# Shaping a nanobody against Homeodomain-only protein

A tyrosine, the site's only aromatic residue, sits on a helix of our target, Homeodomain-only protein from jawed vertebrates. Nearby, a short loop leads toward another helix with a largely nonpolar face.

Here is the target: MSAEPASGPTEDQVEILEYNFSKTNPHPDPTALCLIAAEAGLSEEETRKWFKQRLAQWRRSEGLPSECRSVTD

And here is the starting nanobody: QVQLVESGGRLVQTGGSLRLSCAASGDTSSIHAVGWFRQAPGKEREFVAAINWRAGSTYYADSVAGRFTISRDNAKNTVALQMNSLKPEDTAIYYCAALAETPSGRNSVYWGQGTQVTVSS

The predicted pose of the binder on its target:
């Protein structure tokens, strides 16, 4: 059963968010978040929450230089 | 690189109207979105309105919805903010900002210098 969290961004919105995450610093300031939200068609709050979760994911991959790499090498 | 210049800020009466303009120059094809932000004395800078550069869809803060309209003039690479039914609470420095790609292919926010809007009672 797919998770249908009613409040989550759509696949198209996530694509825009991922693009901006890959193209900006991992720490977009609040004004950058507002512009990204407008591009994606989301609220600032939803965009901020998504980036917070995504940044935590990115930090985990960055903070695991030896342990995370064991998955691939 | 993108440069932004705001214009049109001035003193207006409560209930009046004012149109701000933001002229974009440089690599305007790299722009993804343009927005207006404002900062009143002693307050944090807050979002006002934004427009998706390619799609033209618009987004507004609750405090200005129905009163302000953001638009883009593609021929002039300008973004306008039409402000109607102005209130003293709208008094602020208004900044134009663009989310755009740098030459290296990253995204950055480019800011204008700001234009003062004062709404008298």
């Amino acid at each position: 059963m797919s998770a249908e969290p009613a409040s989550g961004p759509t696949e198209d919105q996530v694509e825009i968010l991922e693009y901006n995450f890959s193209k900006t610093n991992p720490h977009p300031d609040p004004t950058a978040l507002c512009l990204i939200a407008a591009e994606a068609g989301l609220s600032e709050e939803e965009t901020r929450k998504w980036f917070k979760q995504r940044l935590a994911q990115w930090r985990r991959s960055e903070g695991l230089p030896s342990e995370c790499r064991s998955v691939t090498d | 690189q993108v440069q932004l210049v705001e214009s049109g800020g001035r003193l207006v009466q409560t209930g009046g109207s004012l149109r701000l303009s933001c002229a974009a120059s440089g690599d305007t094809s790299s722009i993804h979105a343009v927005g207006w932000f404002r900062q009143a004395p002693g307050k944090e800078r807050e979002f006002v309105a934004a427009i998706n550069w390619r799609a033209g869809s618009t987004y507004y803060a609750d405090s200005v919805a129905g009163r302000f309209t953001i638009s883009r003039d593609n021929a002039k690479n300008t973004v306008a903010l039409q402000m109607n039914s102005l209130k003293p609470e709208d008094t602020a420095i208004y900044y134009c900002a663009a989310l755009a790609e740098t030459p290296s292919g990253r995204n950055s926010v480019y800011w204008g210098q700001g234009t003062q809007v004062t709404v008298s009672s």

Every structure and binding verdict here comes from computation, with nothing measured at the bench. Numbering runs sequentially along each chain, without an antibody scheme. Each round tests a change to the nanobody against the incumbent, the best design so far.

## V to D at position 109

We begin in CDR3 with V to D at position 109, and predicted binding is weaker. The valine rests against target A32 and L35. Aspartate yields no reliable pose, so we can only suspect that a charge suits this nonpolar patch poorly. Valine stays.

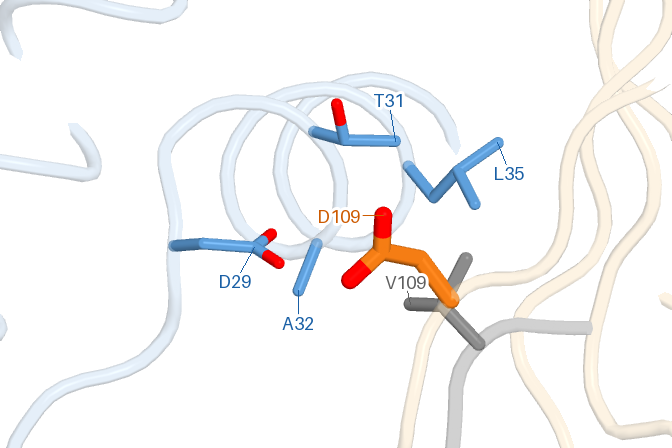
V to D at position 109 beside target D29, T31, A32 and L35, with the old side chain gray, the new one orange and target residues blue. Only one of the repeated predictions is pictured each time, with dashes for its possible hydrogen bonds; the text follows the consensus of the predictions, so the two can differ.

## A to L at position 97

A to L at position 97, at the base of CDR3, leaves predicted binding about the same. Alanine grazes target L35, while leucine reaches T31. There seems to be room but little reward for bulk, and we keep alanine.

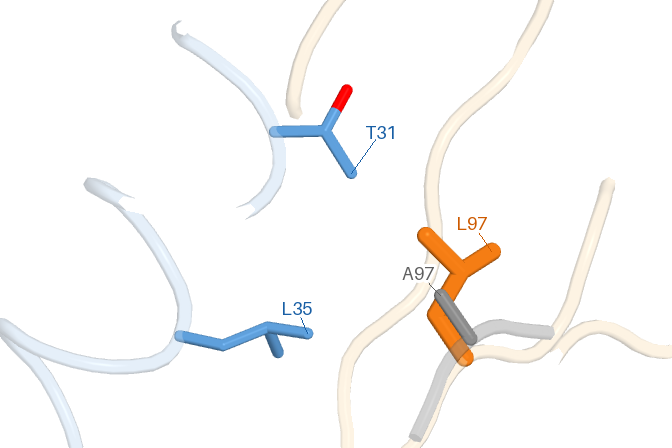
A to L at position 97, with target T31 and L35.

## R to K at position 106

With R to K at position 106 in CDR3, predicted binding hardly moves. Arginine hydrogen-bonds to the backbone of target T24, whereas lysine only brushes K23. That bond appears dispensable here, at least with the positive charge preserved. The incumbent stands.

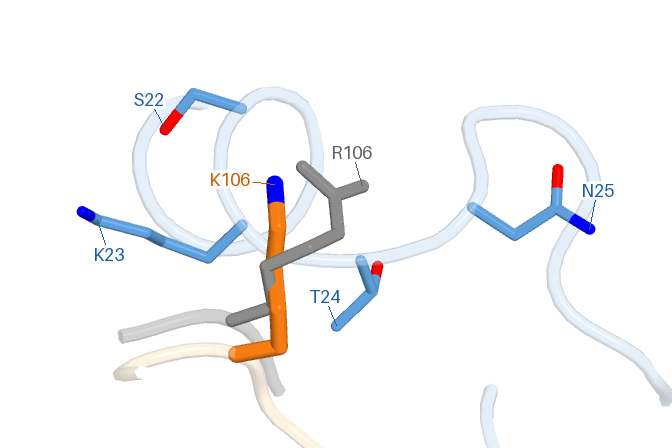
R to K at position 106, with target S22, K23, T24 and N25.

## Y to G at position 59

Y to G at position 59, in CDR2, makes predicted binding stronger. The tyrosine lies against target A38 and G41; glycine makes no lasting contact, but the binder's V109 now reaches target T31. Perhaps removing the ring lets the nanobody settle better, though the contacts alone cannot establish that. This design becomes the incumbent.

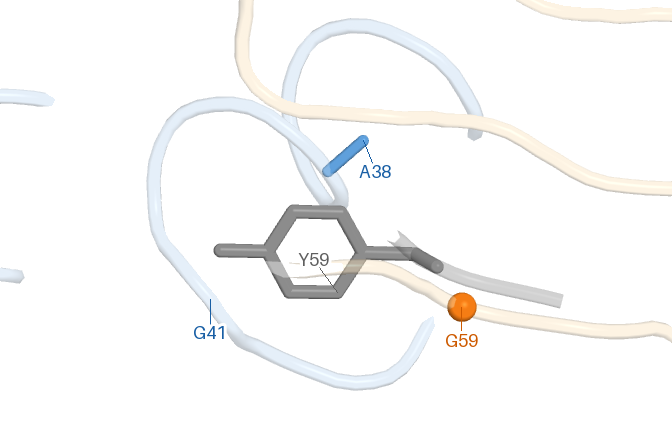
Y to G at position 59, with target A38 and G41.

## N to S at position 52

Also in CDR2, N to S at position 52 gives essentially unchanged predicted binding. Asparagine leans on target E39 and hydrogen-bonds to its backbone. Serine only skims A38 and E39, but the binder's S57 gains a bond to the A38 backbone, which may compensate. Asparagine remains.

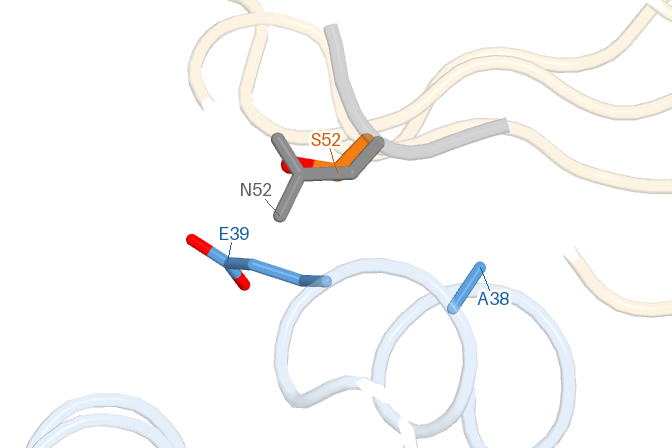
N to S at position 52, with target A38 and E39.

## N to D at position 52

Predicted binding is weaker with N to D at position 52. Aspartate still touches target E39 but loses the backbone bond, and the binder's F37 loses contact with target L35. Unlike asparagine or serine, aspartate brings a negative charge beside a glutamate, a plausible source of the penalty. We discard it.

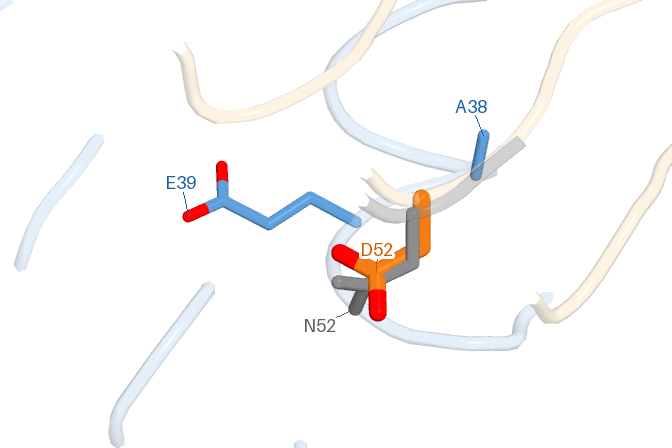
N to D at position 52, with target A38 and E39.

## E to S at position 101

Back in CDR3, E to S at position 101 makes no real difference to predicted binding. Glutamate hydrogen-bonds to target Y19, which serine scarcely reaches. Water may satisfy these polar groups about as well as they satisfy each other. The incumbent keeps glutamate.

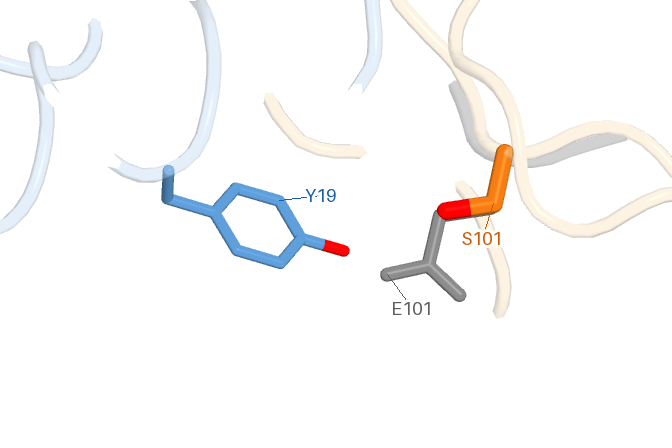
E to S at position 101, with target Y19.

## N to L at position 107

After N to L at position 107, in CDR3, predicted binding is much stronger. Asparagine hydrogen-bonds to target N20 and rests on K23. Leucine gives up that bond but fits against Y19, N20, K23 and T24, keeping a backbone-to-backbone bond with K23. The binder's R106 also engages K23 and the T24 backbone, while V109 leaves target T31.

Polar residues have nonpolar parts, such as tyrosine's ring and lysine's carbon chain, and covering them probably outweighs the lost bond. We carry leucine forward.

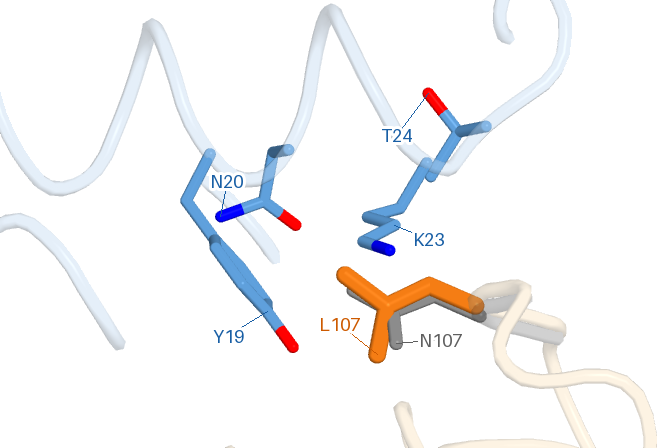
N to L at position 107, with target Y19, N20, K23 and T24.

## G to A at position 105

G to A at position 105, in the same loop, holds predicted binding level. Glycine is only loosely in touch with target K23, and alanine forms a backbone hydrogen bond to it. The methyl group seems tolerated without adding much, so glycine stays.

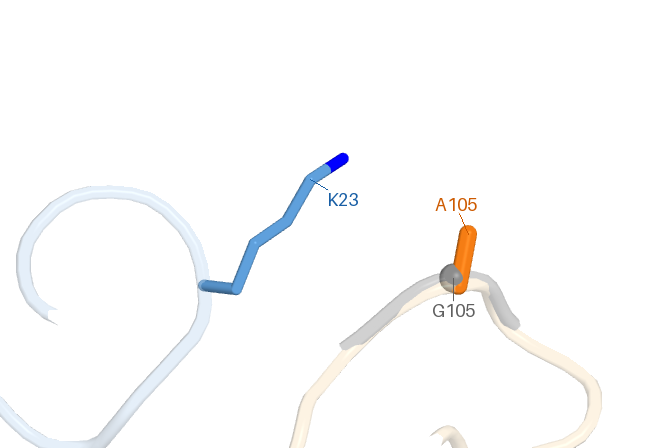
G to A at position 105, with target K23.

## A to W at position 50

For A to W at position 50, in CDR2, predicted binding is far weaker. Alanine sits just within reach of target L35 and A38. Tryptophan presses on A38, and the binder's N52 no longer rests against target E39. The large ring likely wedges this edge apart, and we reject it.

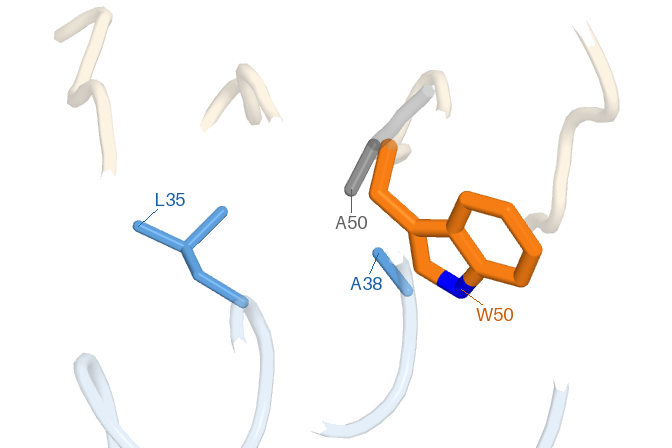
A to W at position 50, with target L35 and A38.

## V to L at position 109

V to L at position 109 also leaves predicted binding much weaker. Leucine retains valine's contacts with target A32 and L35 and adds T31, while the binder's S57 bonds to the target's A38 backbone. Those contacts do not explain the drop. Given the aspartate result, this spot may need a side chain both compact and nonpolar. We stay with valine.

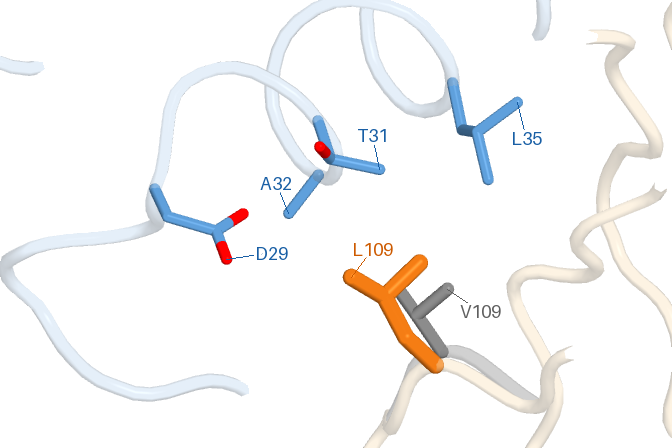
V to L at position 109, with target D29, T31, A32 and L35.

## L to I at position 107

Predicted binding is comparable after L to I at position 107. Isoleucine still covers target Y19, N20 and K23 and keeps the K23 backbone bond, trading packing on T24 for a hydrogen bond from its own backbone. Either branching pattern seems to fit, and leucine remains.

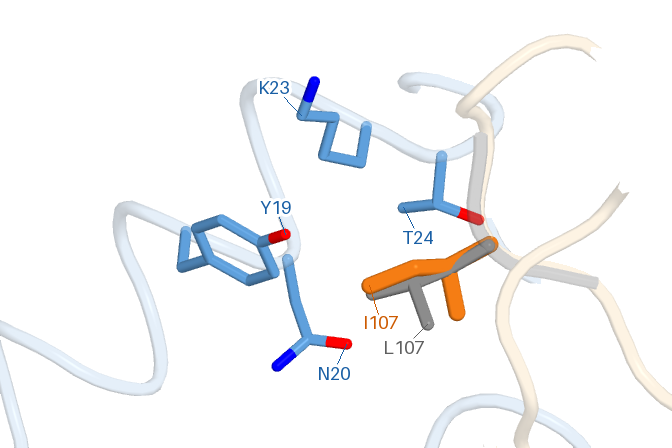
L to I at position 107, with target Y19, N20, K23 and T24.

## L to A at position 107

L to A at position 107 makes predicted binding sharply weaker. Alanine loses target Y19 and only grazes N20, K23 and T24. The binder's R106 also lets go of K23 and the T24 backbone. Nonpolar character apparently needs enough bulk behind it, so we retain leucine.

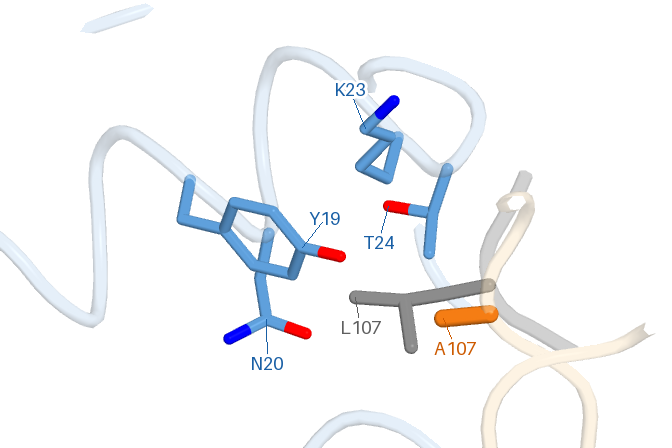
L to A at position 107, with target Y19, N20, K23 and T24.

## H to Y at position 32

In CDR1, H to Y at position 32 results in weaker predicted binding. Both rings lie against target Y19 and E39, but only histidine hydrogen-bonds to E39. Its ring nitrogen is probably better placed for that carboxylate than tyrosine's more distant hydroxyl. Histidine stays.

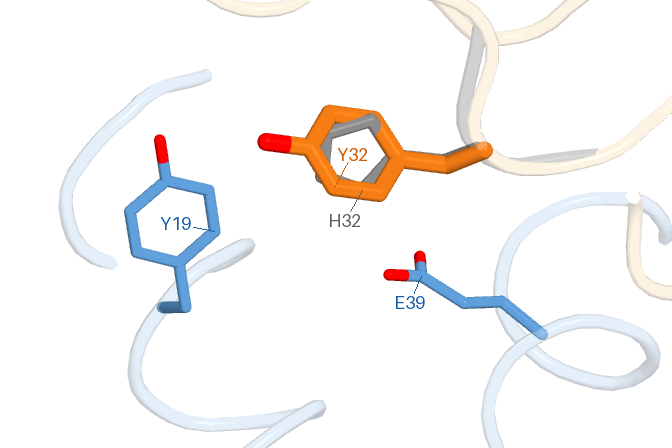
H to Y at position 32, with target Y19 and E39.

## L to W at position 99

With L to W at position 99, in CDR3, predicted binding is stronger. Leucine contacts target L35 and I36. Tryptophan keeps both, extends to T24 and A32, and hydrogen-bonds to N20. The binder's R106 now nestles against target T24, and V109 regains target T31. The indole seems suited to bridging the helices, offering a broad nonpolar face and a hydrogen-bond donor. This is our new incumbent.

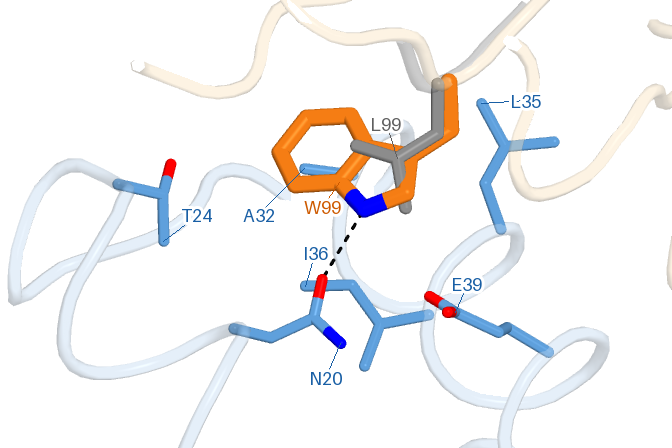
L to W at position 99, with target N20, T24, A32, L35, I36 and E39.

## L to N at position 107

L to N at position 107 restores the starting residue, and predicted binding is weaker. Asparagine preserves the packing and backbone bond with target K23 but loses leucine's contacts with Y19 and N20. The binder's H32 gains a hydrogen bond to Y19, apparently too little to compensate. Leucine stays, still preferred with tryptophan at position 99.

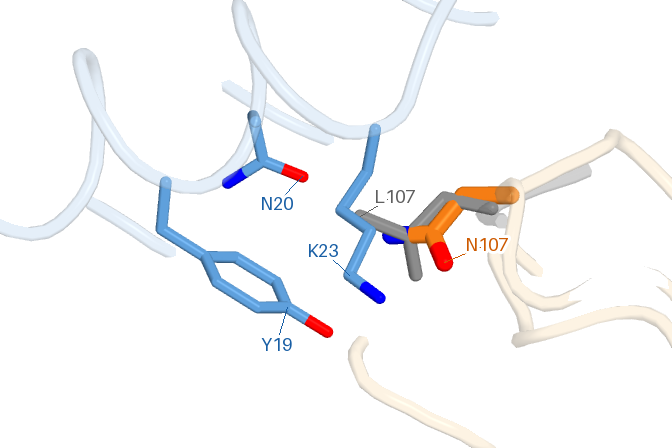
L to N at position 107, with target Y19, N20 and K23.

## The resulting design

The best design combines Y to G at position 59, N to L at position 107 and L to W at position 99. Its predicted binding is much stronger than the starting nanobody's, and its interface is modelled with confidence.

Its sequence is: QVQLVESGGRLVQTGGSLRLSCAASGDTSSIHAVGWFRQAPGKEREFVAAINWRAGSTGYADSVAGRFTISRDNAKNTVALQMNSLKPEDTAIYYCAAWAETPSGRLSVYWGQGTQVTVSS

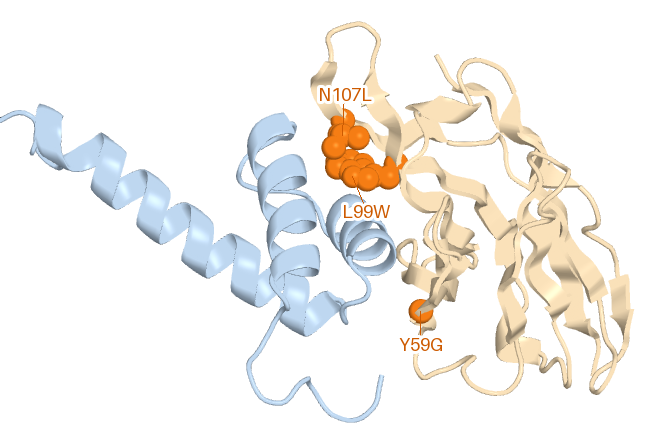
The whole final complex, with the target pale blue, the binder pale orange and side chains that differ from the start as orange spheres.

## What this target wants

The predictions favor a substantial branched hydrophobe, leucine or isoleucine, at binder position 107, covering target Y19, N20 and K23. They favor tryptophan at 99, reaching from target N20 to L35 and I36, and compact valine at 109 against target T31, A32 and L35. Framework F37, F47 and W111 also cover that helix, though no round tests them.

Around target E39, the models prefer histidine at binder position 32 and a neutral polar residue at 52. Nearby, they favor small residues: alanine at 50 and glycine at 59. Binder positions 97, 101, 105 and 106 tolerate the substitutions tried.

The predictions argue against aspartate at 52 or 109, leucine at 109, tryptophan at 50, tyrosine at 32 or 59, and alanine or asparagine at 107. Overall, they favor nonpolar bulk at 99 and 107, and restraint around 50, 59 and 109.